Scientist: The target is elongation factor 1-beta from Methanocella arvoryzae: MADVVASIRVMPDSADRDLNELMDALKAAVPAGTKFQKFELKPIAFGLKAIMATVTVDDSEGGTEPVEEAWSKVPGVESVNVEATGRAF

The starting binder is an antibody Fv: VH: EVQLVQSGAEVKKPGESLKISCKGSGYTSVHFFIGWVRQMPGKGLEWMGIIYFSTSDTRYSPSFQGQVTISADKSITTAYLQWSSLKASDTAMYYCARLNFFNPKGGDHWGQGTLVTVSS VL: DIVMTQTPLSSPVTLGQPASISCRSSQSLDNGFGFITLYWLQQRPGQPPRLLIYEVSKRASGVPDRFSGSGAGTDFTLKISRVEAEDVGVYYCMQLYQEPITFGGGTKVEIK

Predicted structure:
Amino acid sequence: MADVVASIRVMPDSADRDLNELMDALKAAVPAGTKFQKFELKPIAFGLKAIMATVTVDDSEGGTEPVEEAWSKVPGVESVNVEATGRAF
Amino acid sequence: EVQLVQSGAEVKKPGESLKISCKGSGYTSVHFFIGWVRQMPGKGLEWMGIIYFSTSDTRYSPSFQGQVTISADKSITTAYLQWSSLKASDTAMYYCARLNFFNPKGGDHWGQGTLVTVSS
Amino acid sequence: DIVMTQTPLSSPVTLGQPASISCRSSQSLDNGFGFITLYWLQQRPGQPPRLLIYEVSKRASGVPDRFSGSGAGTDFTLKISRVEAEDVGVYYCMQLYQEPITFGGGTKVEIK
């Protein structure tokens, strides 16, 4: 099915946004062909945190592009950036 | 277009108080940070502290903690830097800056600077 | 505090020649998530600073592609492939890995 693991950084649009609610909305918006693995919160500065997501995607079906598009449309998301990719073993 | 306009140059004596301003325009959200940077004559940049407008949460670099006060007035999108008692060593250029930590690709915005001169 | 050390202090360069500026942090800025909050600022004479490079190697909007950044861990480099007259100024690295935010001491680029 999917054979590429990607690390994706999702930035909220404010430092006081409820990240648990945002993470729930992101999970709900995961498109077909993307397998959600986990979130981790990474401090950026001054109370602002990044949501670091790990997903598995099918490289032959556009890779990370579908989840990038879906997550960019979730209310409260400022940016979506793929930081790393690798093959799953 | 986002702009930051700082109050004009100041000439003061030691012991006097001072409040300088950084007024933002071109945006309506309160979800942004304003930082303050000092540059002493002929020297490099020093981070003083930062405020998040939405919550007024402020953080100071240790060397500036207790030396200045950073505040904001959300209704006019203005940040302030304030001294209760100026020293000659406070003579410097002071910049305010909006660094977009949410999306750095969107760029940064800096005020033009406020020169503060403190002399007997 | 994380100390940021820049070399050289001054970089006189012939027009059209490359310049290279080094920034070393007192501790690793790598957090294991695939990005490093190490920034480069340019301050032209008489002007406020402006962002050139964010996250080690990403150019800010409007920054020419002759500017490039690289590095990891404790060692970071800003390169100008062909220096132009408008590149005269002081360049600072800045870390946002750990409070307080700290800058390097600056590197002056000038035309000789």
């Amino acid at each position: 099915m999917a054979d590429v693991v990607a690390s994706i950084r999702v930035m909220p649009d404010s430092a006081d946004r409820d990240l648990n609610e945002l993470m729930d909305a992101l999970k709900a918006a995961v498109p077909a062909g993307t397998k959600f693995q986990k979130f981790e919160l990474k401090p950026i500065a001054f109370g602002l945190k990044a949501i670091m997501a790990t997903v598995t995607v099918d490289d032959s079906e556009g890779g990370t592009e579908p989840v990038e598009e879906a997550w960019s449309k979730v209310p409260g998301v400022e940016s979506v950036n793929v930081e790393a990719t690798g093959r799953a073993f | 277009e986002v702009q930051l306009v700082q109050s004009g140059a100041e000439v003061k004596k030691p012991g006097e108080s001072l409040k300088i301003s950084c007024k933002g325009s071109g945006y309506t959200s309160v979800h942004f940070f304003i930082g303050w940077v000092r540059q002493m004559p002929g020297k490099g940049l020093e981070w003083m502290g930062i405020i998040y407008f939405s919550t007024s949460d402020t953080r100071y670099s240790p060397s500036f903690q207790g030396q200045v006060t950073i505040s904001a007035d959300k209704s006019i999108t203005t940040a302030y830097l304030q001294w209760s008692s100026l020293k000659a060593s406070d003579t410097a250029m002071y910049y305010c800056a909006r660094l977009n930590f949410f999306n750095p690709k969107g760029g940064d915005h800096w005020g033009q600077g406020t020169l503060v001169t403190v002399s007997s | 505090d994380i100390v940021m050390t820049q070399t050289p202090l001054s970089s006189p360069v012939t027009l059209g020649q490359p310049a290279s500026i080094s920034c070393r942090s007192s501790q690793s800025l790598d957090n294991g998530f695939g990005f490093i909050t190490l920034y480069w600022l340019q301050q032209r004479p008489g002007q406020p600073p402006r962002l050139l490079i964010y996250e080690v190697s990403k150019r800010a909007s409007g920054v020419p592609d002759r500017f490039s950044g690289s590095g990891a861990g404790t060692d970071f480099t800003l390169k100008i492939s062909r220096v132009e007259a408008e590149d005269v100024g002081v360049y600072y690295c800045m870390q946002l890995y750990q409070e307080p935010i700290t800058f390097g001491g600056g590197t002056k680029v000038e035309i000789k």

Numbering runs sequentially along each chain. What does the site look like?

Colleague: The target's F46 sits on a loop, surrounded by side chains from both antibody chains. The heavy chain also covers the target loop from D13 to D16 and reaches L48, E78 and S79. The light chain lies across target strands, where nonpolar I44 and M52 sit among charged R9, E40, K42 and E83. All structures and binding effects here are computed, not measured.

Scientist: Would you keep the light-chain F33→K/F35→P variant or drop it?

Colleague: Drop it; predicted binding suffers. In CDR-L1, F33 rests against the target's E40, K42 and M52, and F35 against R9, I44, M52 and E83. Lysine only grazes K42 and P43, and proline retains just I44. Uncovering that partly nonpolar surface probably hurts, though the mutations can't be judged separately.

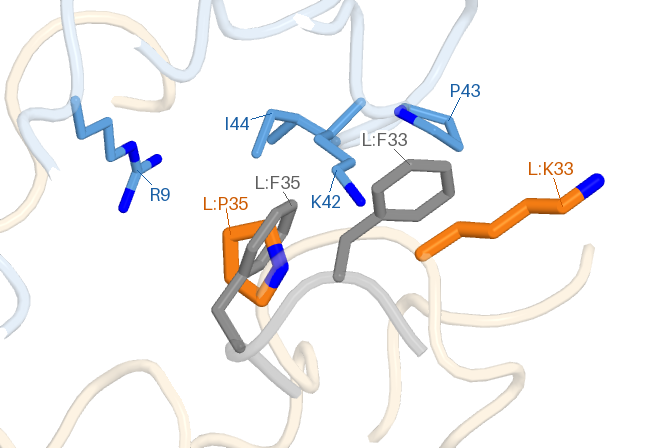
Light-chain F33→K/F35→P near target R9, K42, P43 and I44, with the old binder overlaid on the new pose, old side chains gray, new ones orange and target residues blue. Each close-up shows one of several predicted models, with close polar atoms joined by dashes; the description keeps to bonds found in a majority of the models.

Scientist: If we make heavy-chain I50→V/R59→N with light-chain F35→A, do we lose affinity?

Colleague: Yes, predicted affinity falls. Both smaller CDR-H2 residues still meet the target's F46, but alanine keeps only R9 of the ring's former partners. Light-chain F33 picks up target I44 and loses E40. The missing ring is the likeliest cause.

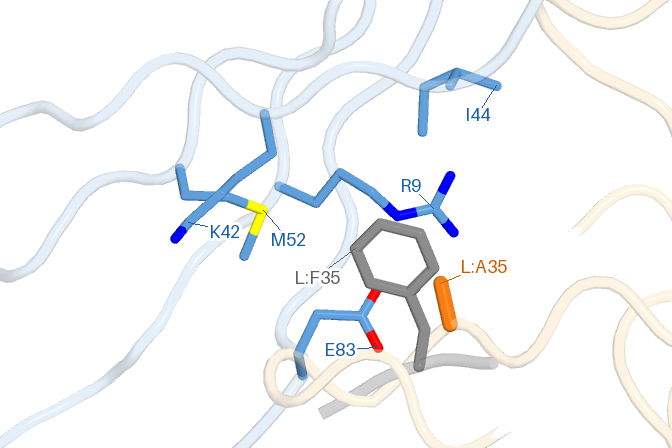
Light-chain F35→A beside target R9, K42, I44, M52 and E83.

Scientist: Any binding benefit from heavy-chain F33→Y/Y52→D/G106→E?

Colleague: None; it's a predicted liability. Y52 in CDR-H2 lies against the target's A15 and D16 and hydrogen-bonds to the A15 backbone. Aspartate makes no lasting contact, perhaps being too short and repelled by D16. Heavy-chain position 33 keeps target F46 but loses A15, while 106 has no stable contact either way.

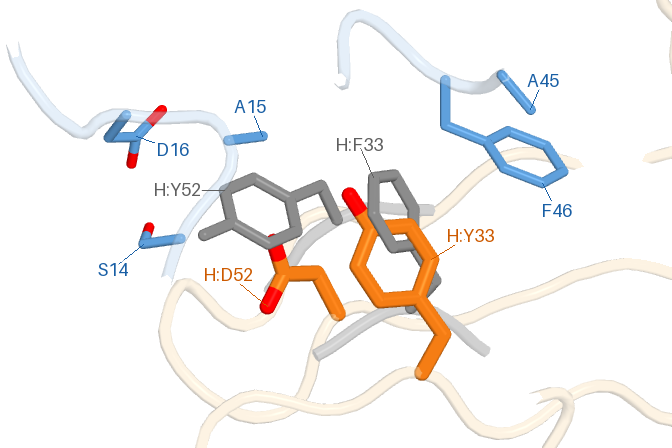
Heavy-chain F33→Y/Y52→D near target A15, D16 and F46.

Scientist: Does heavy-chain S54→K/F102→W with light-chain N31→E make a better or a worse binder?

Colleague: A worse one, as modelled, despite salt bridges from the lysine to target D16 and the glutamate to target K42. F102 in CDR-H3 nestles among the target's D13, S14, A15, L48 and E78, with a backbone hydrogen bond to S79. Tryptophan instead meets M11, I44, F46 and L48 and loses that bond, suggesting it is too bulky for the original niche.

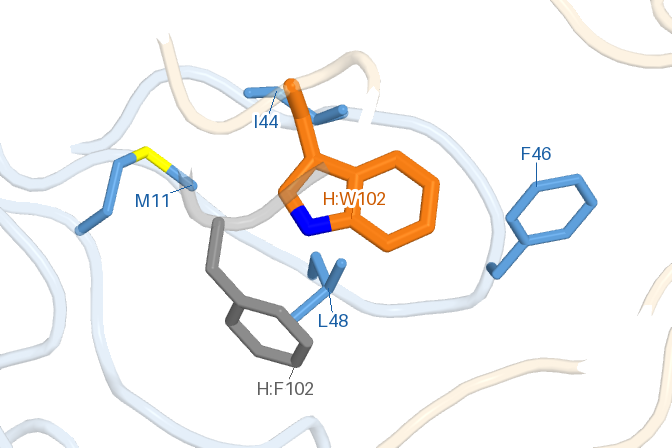
Heavy-chain F102→W near target M11, I44, F46 and L48, with the old binder overlaid on the new pose.

Scientist: Is binding impaired by light-chain N31→D?

Colleague: Not at all; it's predicted to be enhanced. This CDR-L1 asparagine simply leans on the target's K42, whereas aspartate forms a salt bridge with it. Adding a complementary charge with almost no change in size probably explains the gain. This variant replaces the start as the current lead.

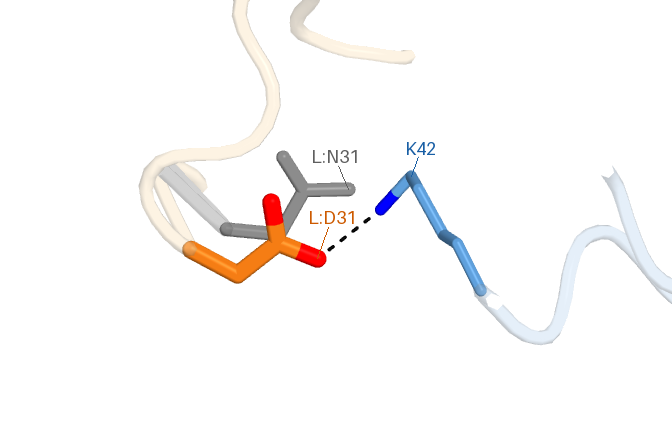
Light-chain N31→D beside target K42.

Scientist: Would heavy-chain F53→I/F101→L with light-chain I101→V strengthen the grip?

Colleague: Yes, slightly, in the prediction. In CDR-H3, leucine trades the target's A45 for L48 while keeping F46, a plausible nonpolar fit. The CDR-L3 valine still touches F46, and heavy-chain position 53 has no stable target contact before or after. No single mutation can take the credit, and all three enter the current lead.

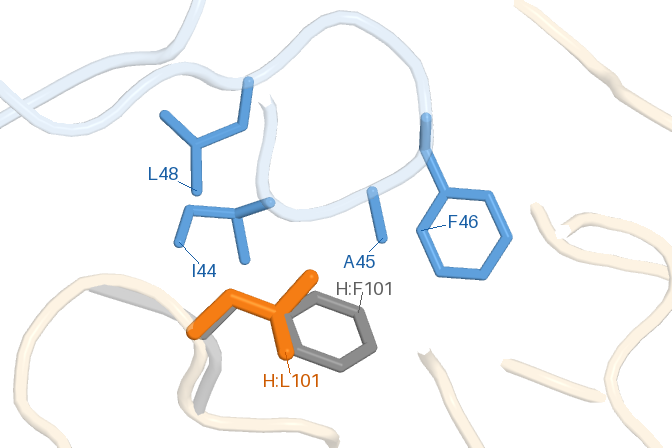
Heavy-chain F101→L near target I44, A45, F46 and L48.

Scientist: Would you keep heavy-chain F102→M or drop it?

Colleague: Either way; computed binding hardly shifts. Methionine loses the target's D13 but keeps S14, A15, L48, E78 and the backbone bond to S79. A flexible nonpolar chain can apparently stand in for the ring. The current lead retains phenylalanine.

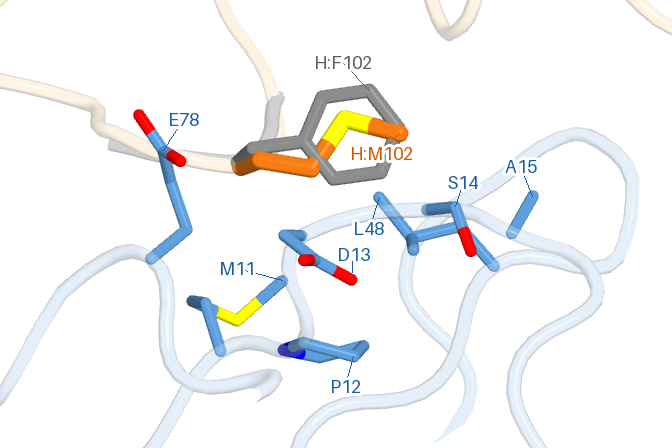
Heavy-chain F102→M among target D13, S14, A15, L48 and E78.

Scientist: If we make heavy-chain F102→T/K105→N with light-chain F33→H, do we lose affinity?

Colleague: Yes, predicted affinity falls sharply. Threonine keeps the S79 bond but no longer reaches the target's D13 to A15. Histidine loses target E40 and M52 and only brushes K42, whose salt bridge to light-chain D31 also disappears. Asparagine gains a hydrogen bond to target N81, seemingly too little to offset thinner packing in both regions.

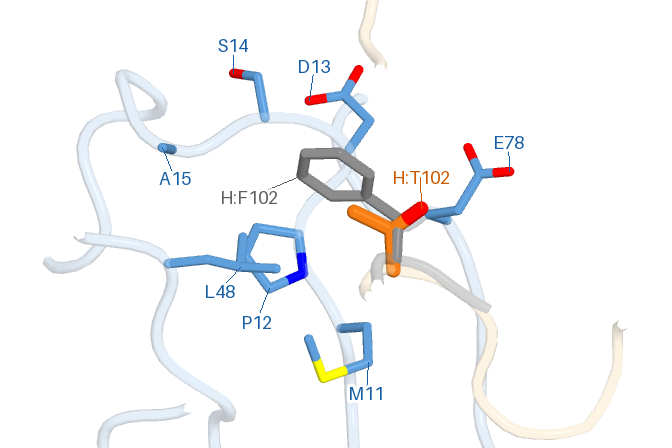
Heavy-chain F102→T among target D13, S14, A15, L48 and E78.

Scientist: Any binding benefit from heavy-chain F33→Y alone?

Colleague: No benefit and no harm are predicted. Either ring at this CDR-H1 position rests on the target's F46, and the hydroxyl adds no contact. That points to Y52→D or G106→E as the trouble in the earlier combination. The current lead is unchanged.

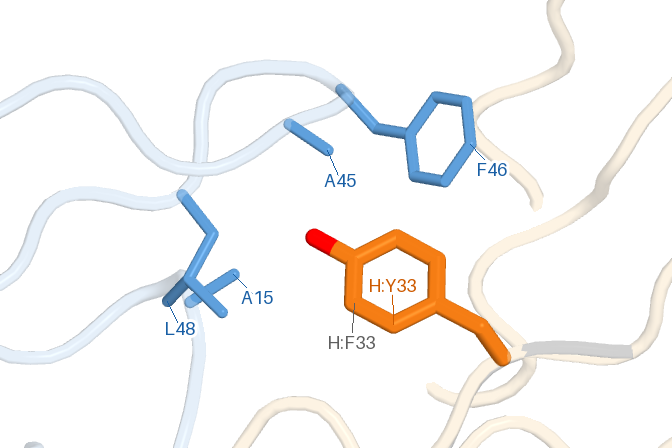
Heavy-chain F33→Y near target A15, A45, F46 and L48.

Scientist: Is the binder better or worse with heavy-chain H31→N and light-chain D31→N?

Colleague: Slightly worse, by prediction. In CDR-H1, asparagine touches the target's S14 as histidine does. The light-chain reversion removes the salt bridge to target K42, the likelier cause given the gain when that charge is added alone.

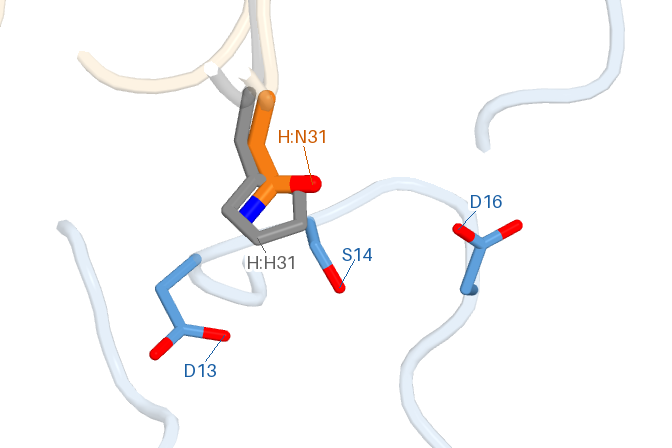
Heavy-chain H31→N beside target D13, S14 and D16.

Scientist: Is binding impaired by heavy-chain K105→S with light-chain E99→Y?

Colleague: Yes, modelled binding is severely impaired. The CDR-L3 tyrosine keeps target F46 and adds A45, but heavy-chain I50 and L101 lose F46 as other residues take it up. The larger ring may disturb that cluster. Serine also gives up lysine's faint contact with target N81, so either mutation could contribute.

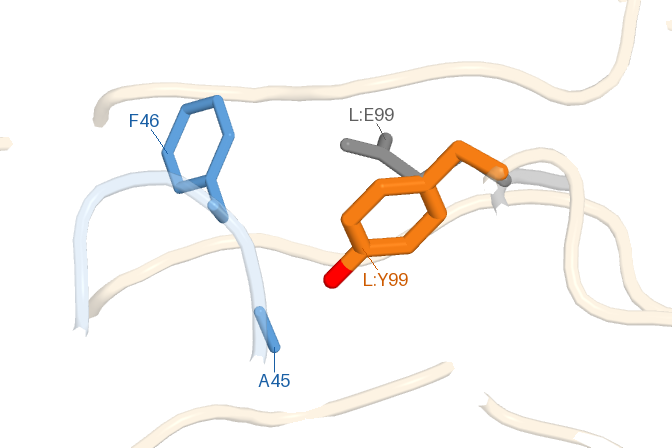
Light-chain E99→Y beside target A45 and F46.

Scientist: Would heavy-chain Y52→E/F102→L strengthen the grip?

Colleague: No, it's expected to weaken it. Glutamate keeps the hydrogen bond to the target's A15 backbone and adds one to S14, but brings negative charge near D16. Leucine holds D13, L48, E78 and the S79 bond while losing S14 and A15. Repulsion and poorer coverage of the loop are both plausible costs.

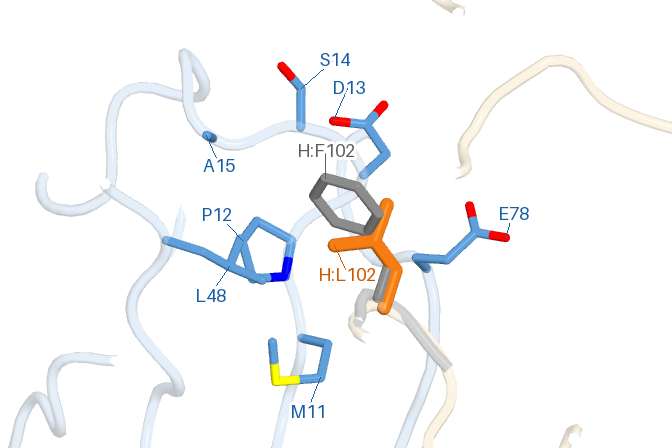
Heavy-chain F102→L among target D13, S14, A15, L48 and E78.

Scientist: Would you keep or drop heavy-chain K105→L with light-chain F35→Y?

Colleague: Drop it; predicted binding suffers badly. Tyrosine retains the target's R9, K42, I44 and M52 but loses E83, and leucine makes no lasting contact where lysine skims N81. These modest changes don't explain so large a fall.

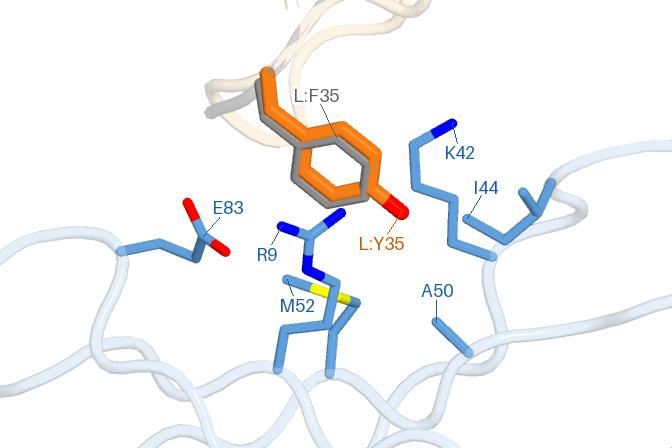
Light-chain F35→Y near target R9, K42, I44, M52 and E83.

Scientist: If we make light-chain F35→W/L96→F, do we lose affinity?

Colleague: Yes, computed affinity drops steeply. Tryptophan loses the target's M52, and the CDR-L3 phenylalanine gives up leucine's hold on A45 and F46. Heavy-chain L101 also comes away from target F46 and L48. Both replacements are larger yet touch less, which suggests crowding.

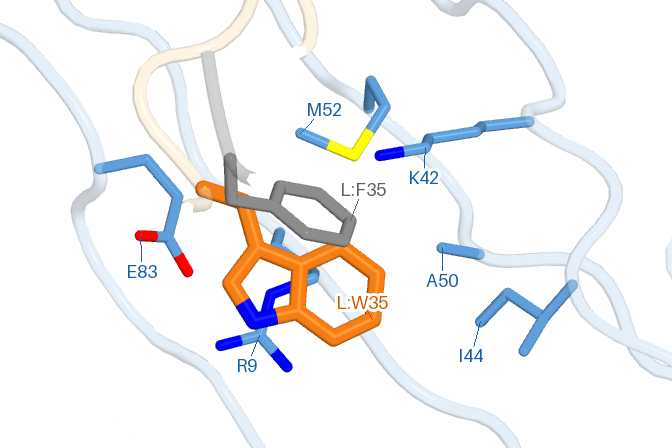
Light-chain F35→W near target R9, K42, I44, M52 and E83.

Scientist: Any binding benefit from light-chain F33→W?

Colleague: No benefit, no harm, as modelled. Tryptophan covers the same target residues, E40, K42 and M52, so this position seems to have room for a larger aromatic. The current lead keeps phenylalanine.

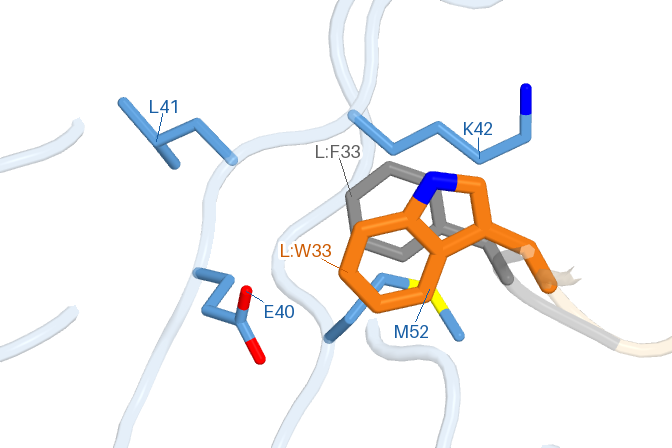
Light-chain F33→W beside target E40, L41, K42 and M52.

Scientist: Does heavy-chain H31→Q/T55→K/L101→I give a better or a worse binder?

Colleague: A far worse one, by prediction. Glutamine keeps the target's S14 and hydrogen-bonds to D16, lysine turns a marginal D16 contact into a salt bridge, and isoleucine still meets F46 and L48. The contacts don't account for the loss, but they show that extra polar bonds guarantee nothing.

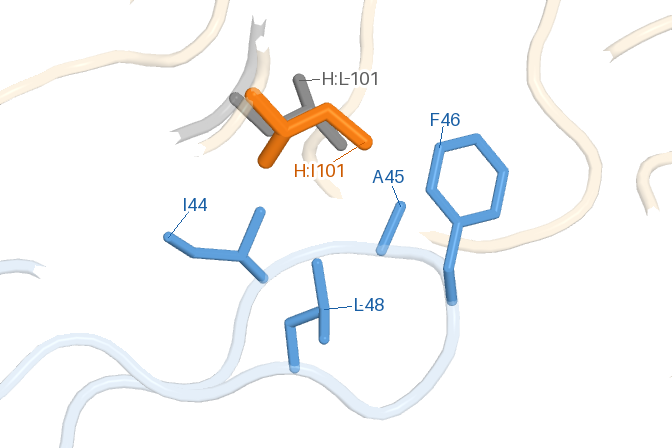
Heavy-chain L101→I near target I44, A45, F46 and L48.

Scientist: Is binding impaired by heavy-chain F32→Y/Y52→F with light-chain E99→D?

Colleague: Yes, predicted binding is impaired. Phenylalanine still touches the target's A15 but lacks the hydroxyl to bond with its backbone. Heavy-chain position 32 has no stable contact either way, and the aspartate stays against target F46. The lost hydrogen bond is a reasonable suspect, though it isn't isolated.

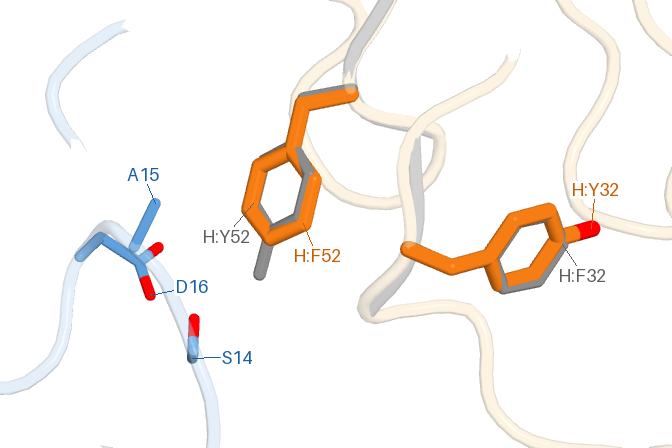
Heavy-chain F32→Y/Y52→F with target S14, A15 and D16.

Scientist: Would heavy-chain F102→M with light-chain G34→P strengthen the grip?

Colleague: Yes, it strengthens predicted binding. The CDR-L1 glycine scarcely reaches the target's E83, whereas proline settles against M52, E83 and A84 and may also stiffen its own loop. Methionine again keeps the ring's partners except D13. Since it is neutral alone, proline probably supplies the gain. Both join the current lead.

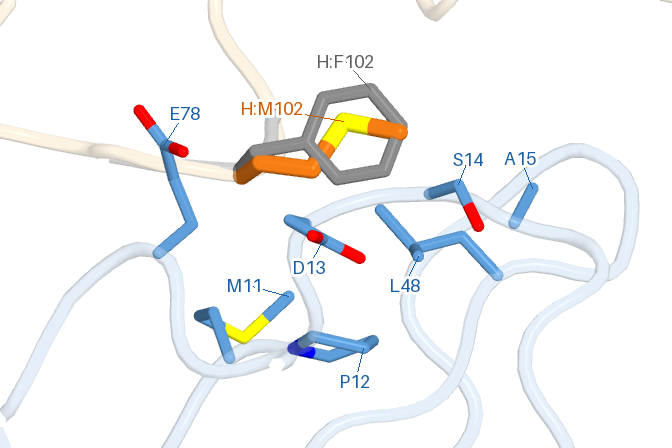
Heavy-chain F102→M among target D13, S14, A15, L48 and E78.

Scientist: Which variant ranks best overall?

Colleague: That one, which combines heavy-chain F53→I/F101→L/F102→M with light-chain N31→D/G34→P/I101→V. It is predicted to bind far better than the start, and its interface is modelled with confidence. Its sequence is: VH: EVQLVQSGAEVKKPGESLKISCKGSGYTSVHFFIGWVRQMPGKGLEWMGIIYISTSDTRYSPSFQGQVTISADKSITTAYLQWSSLKASDTAMYYCARLNLMNPKGGDHWGQGTLVTVSS VL: DIVMTQTPLSSPVTLGQPASISCRSSQSLDDGFPFITLYWLQQRPGQPPRLLIYEVSKRASGVPDRFSGSGAGTDFTLKISRVEAEDVGVYYCMQLYQEPVTFGGGTKVEIK

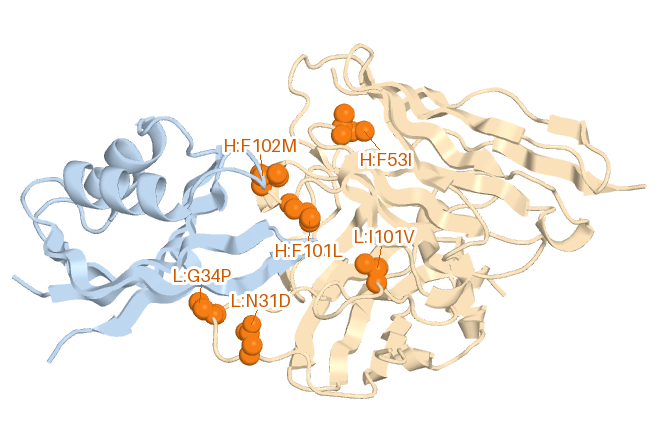
The whole final complex, with the target pale blue, the binder pale orange and side chains that differ from the start as orange spheres.

Scientist: So what does this target want from a binder?

Colleague: The predictions favor close packing across its strands, with one well-placed charge. In the light chain, that means aspartate at 31 for target K42, phenylalanine or tryptophan at 33, proline at 34, and phenylalanine at 35 over target R9, I44 and M52.

In the heavy chain, they favor tyrosine at 52, bonded to the target's A15 backbone, and methionine or phenylalanine at 102, spanning S14, A15, L48 and E78 while keeping the S79 backbone bond. Around target F46 they favor a largely nonpolar enclosure, with phenylalanine or tyrosine at heavy-chain 33, leucine at heavy-chain 101, and light-chain L96 and V101.

They disfavor shrinking or enlarging light-chain F35, lysine or histidine at light-chain 33, and aromatics at light-chain 96 or 99. In the heavy chain, they disfavor acids at 52, tryptophan or threonine at 102, and added lysines facing target D16. Every variant replacing heavy-chain K105 also fares far worse, despite its limited contact with target N81. All these cautions come from combined mutations, so each is a warning about a position, with its individual cost still uncertain.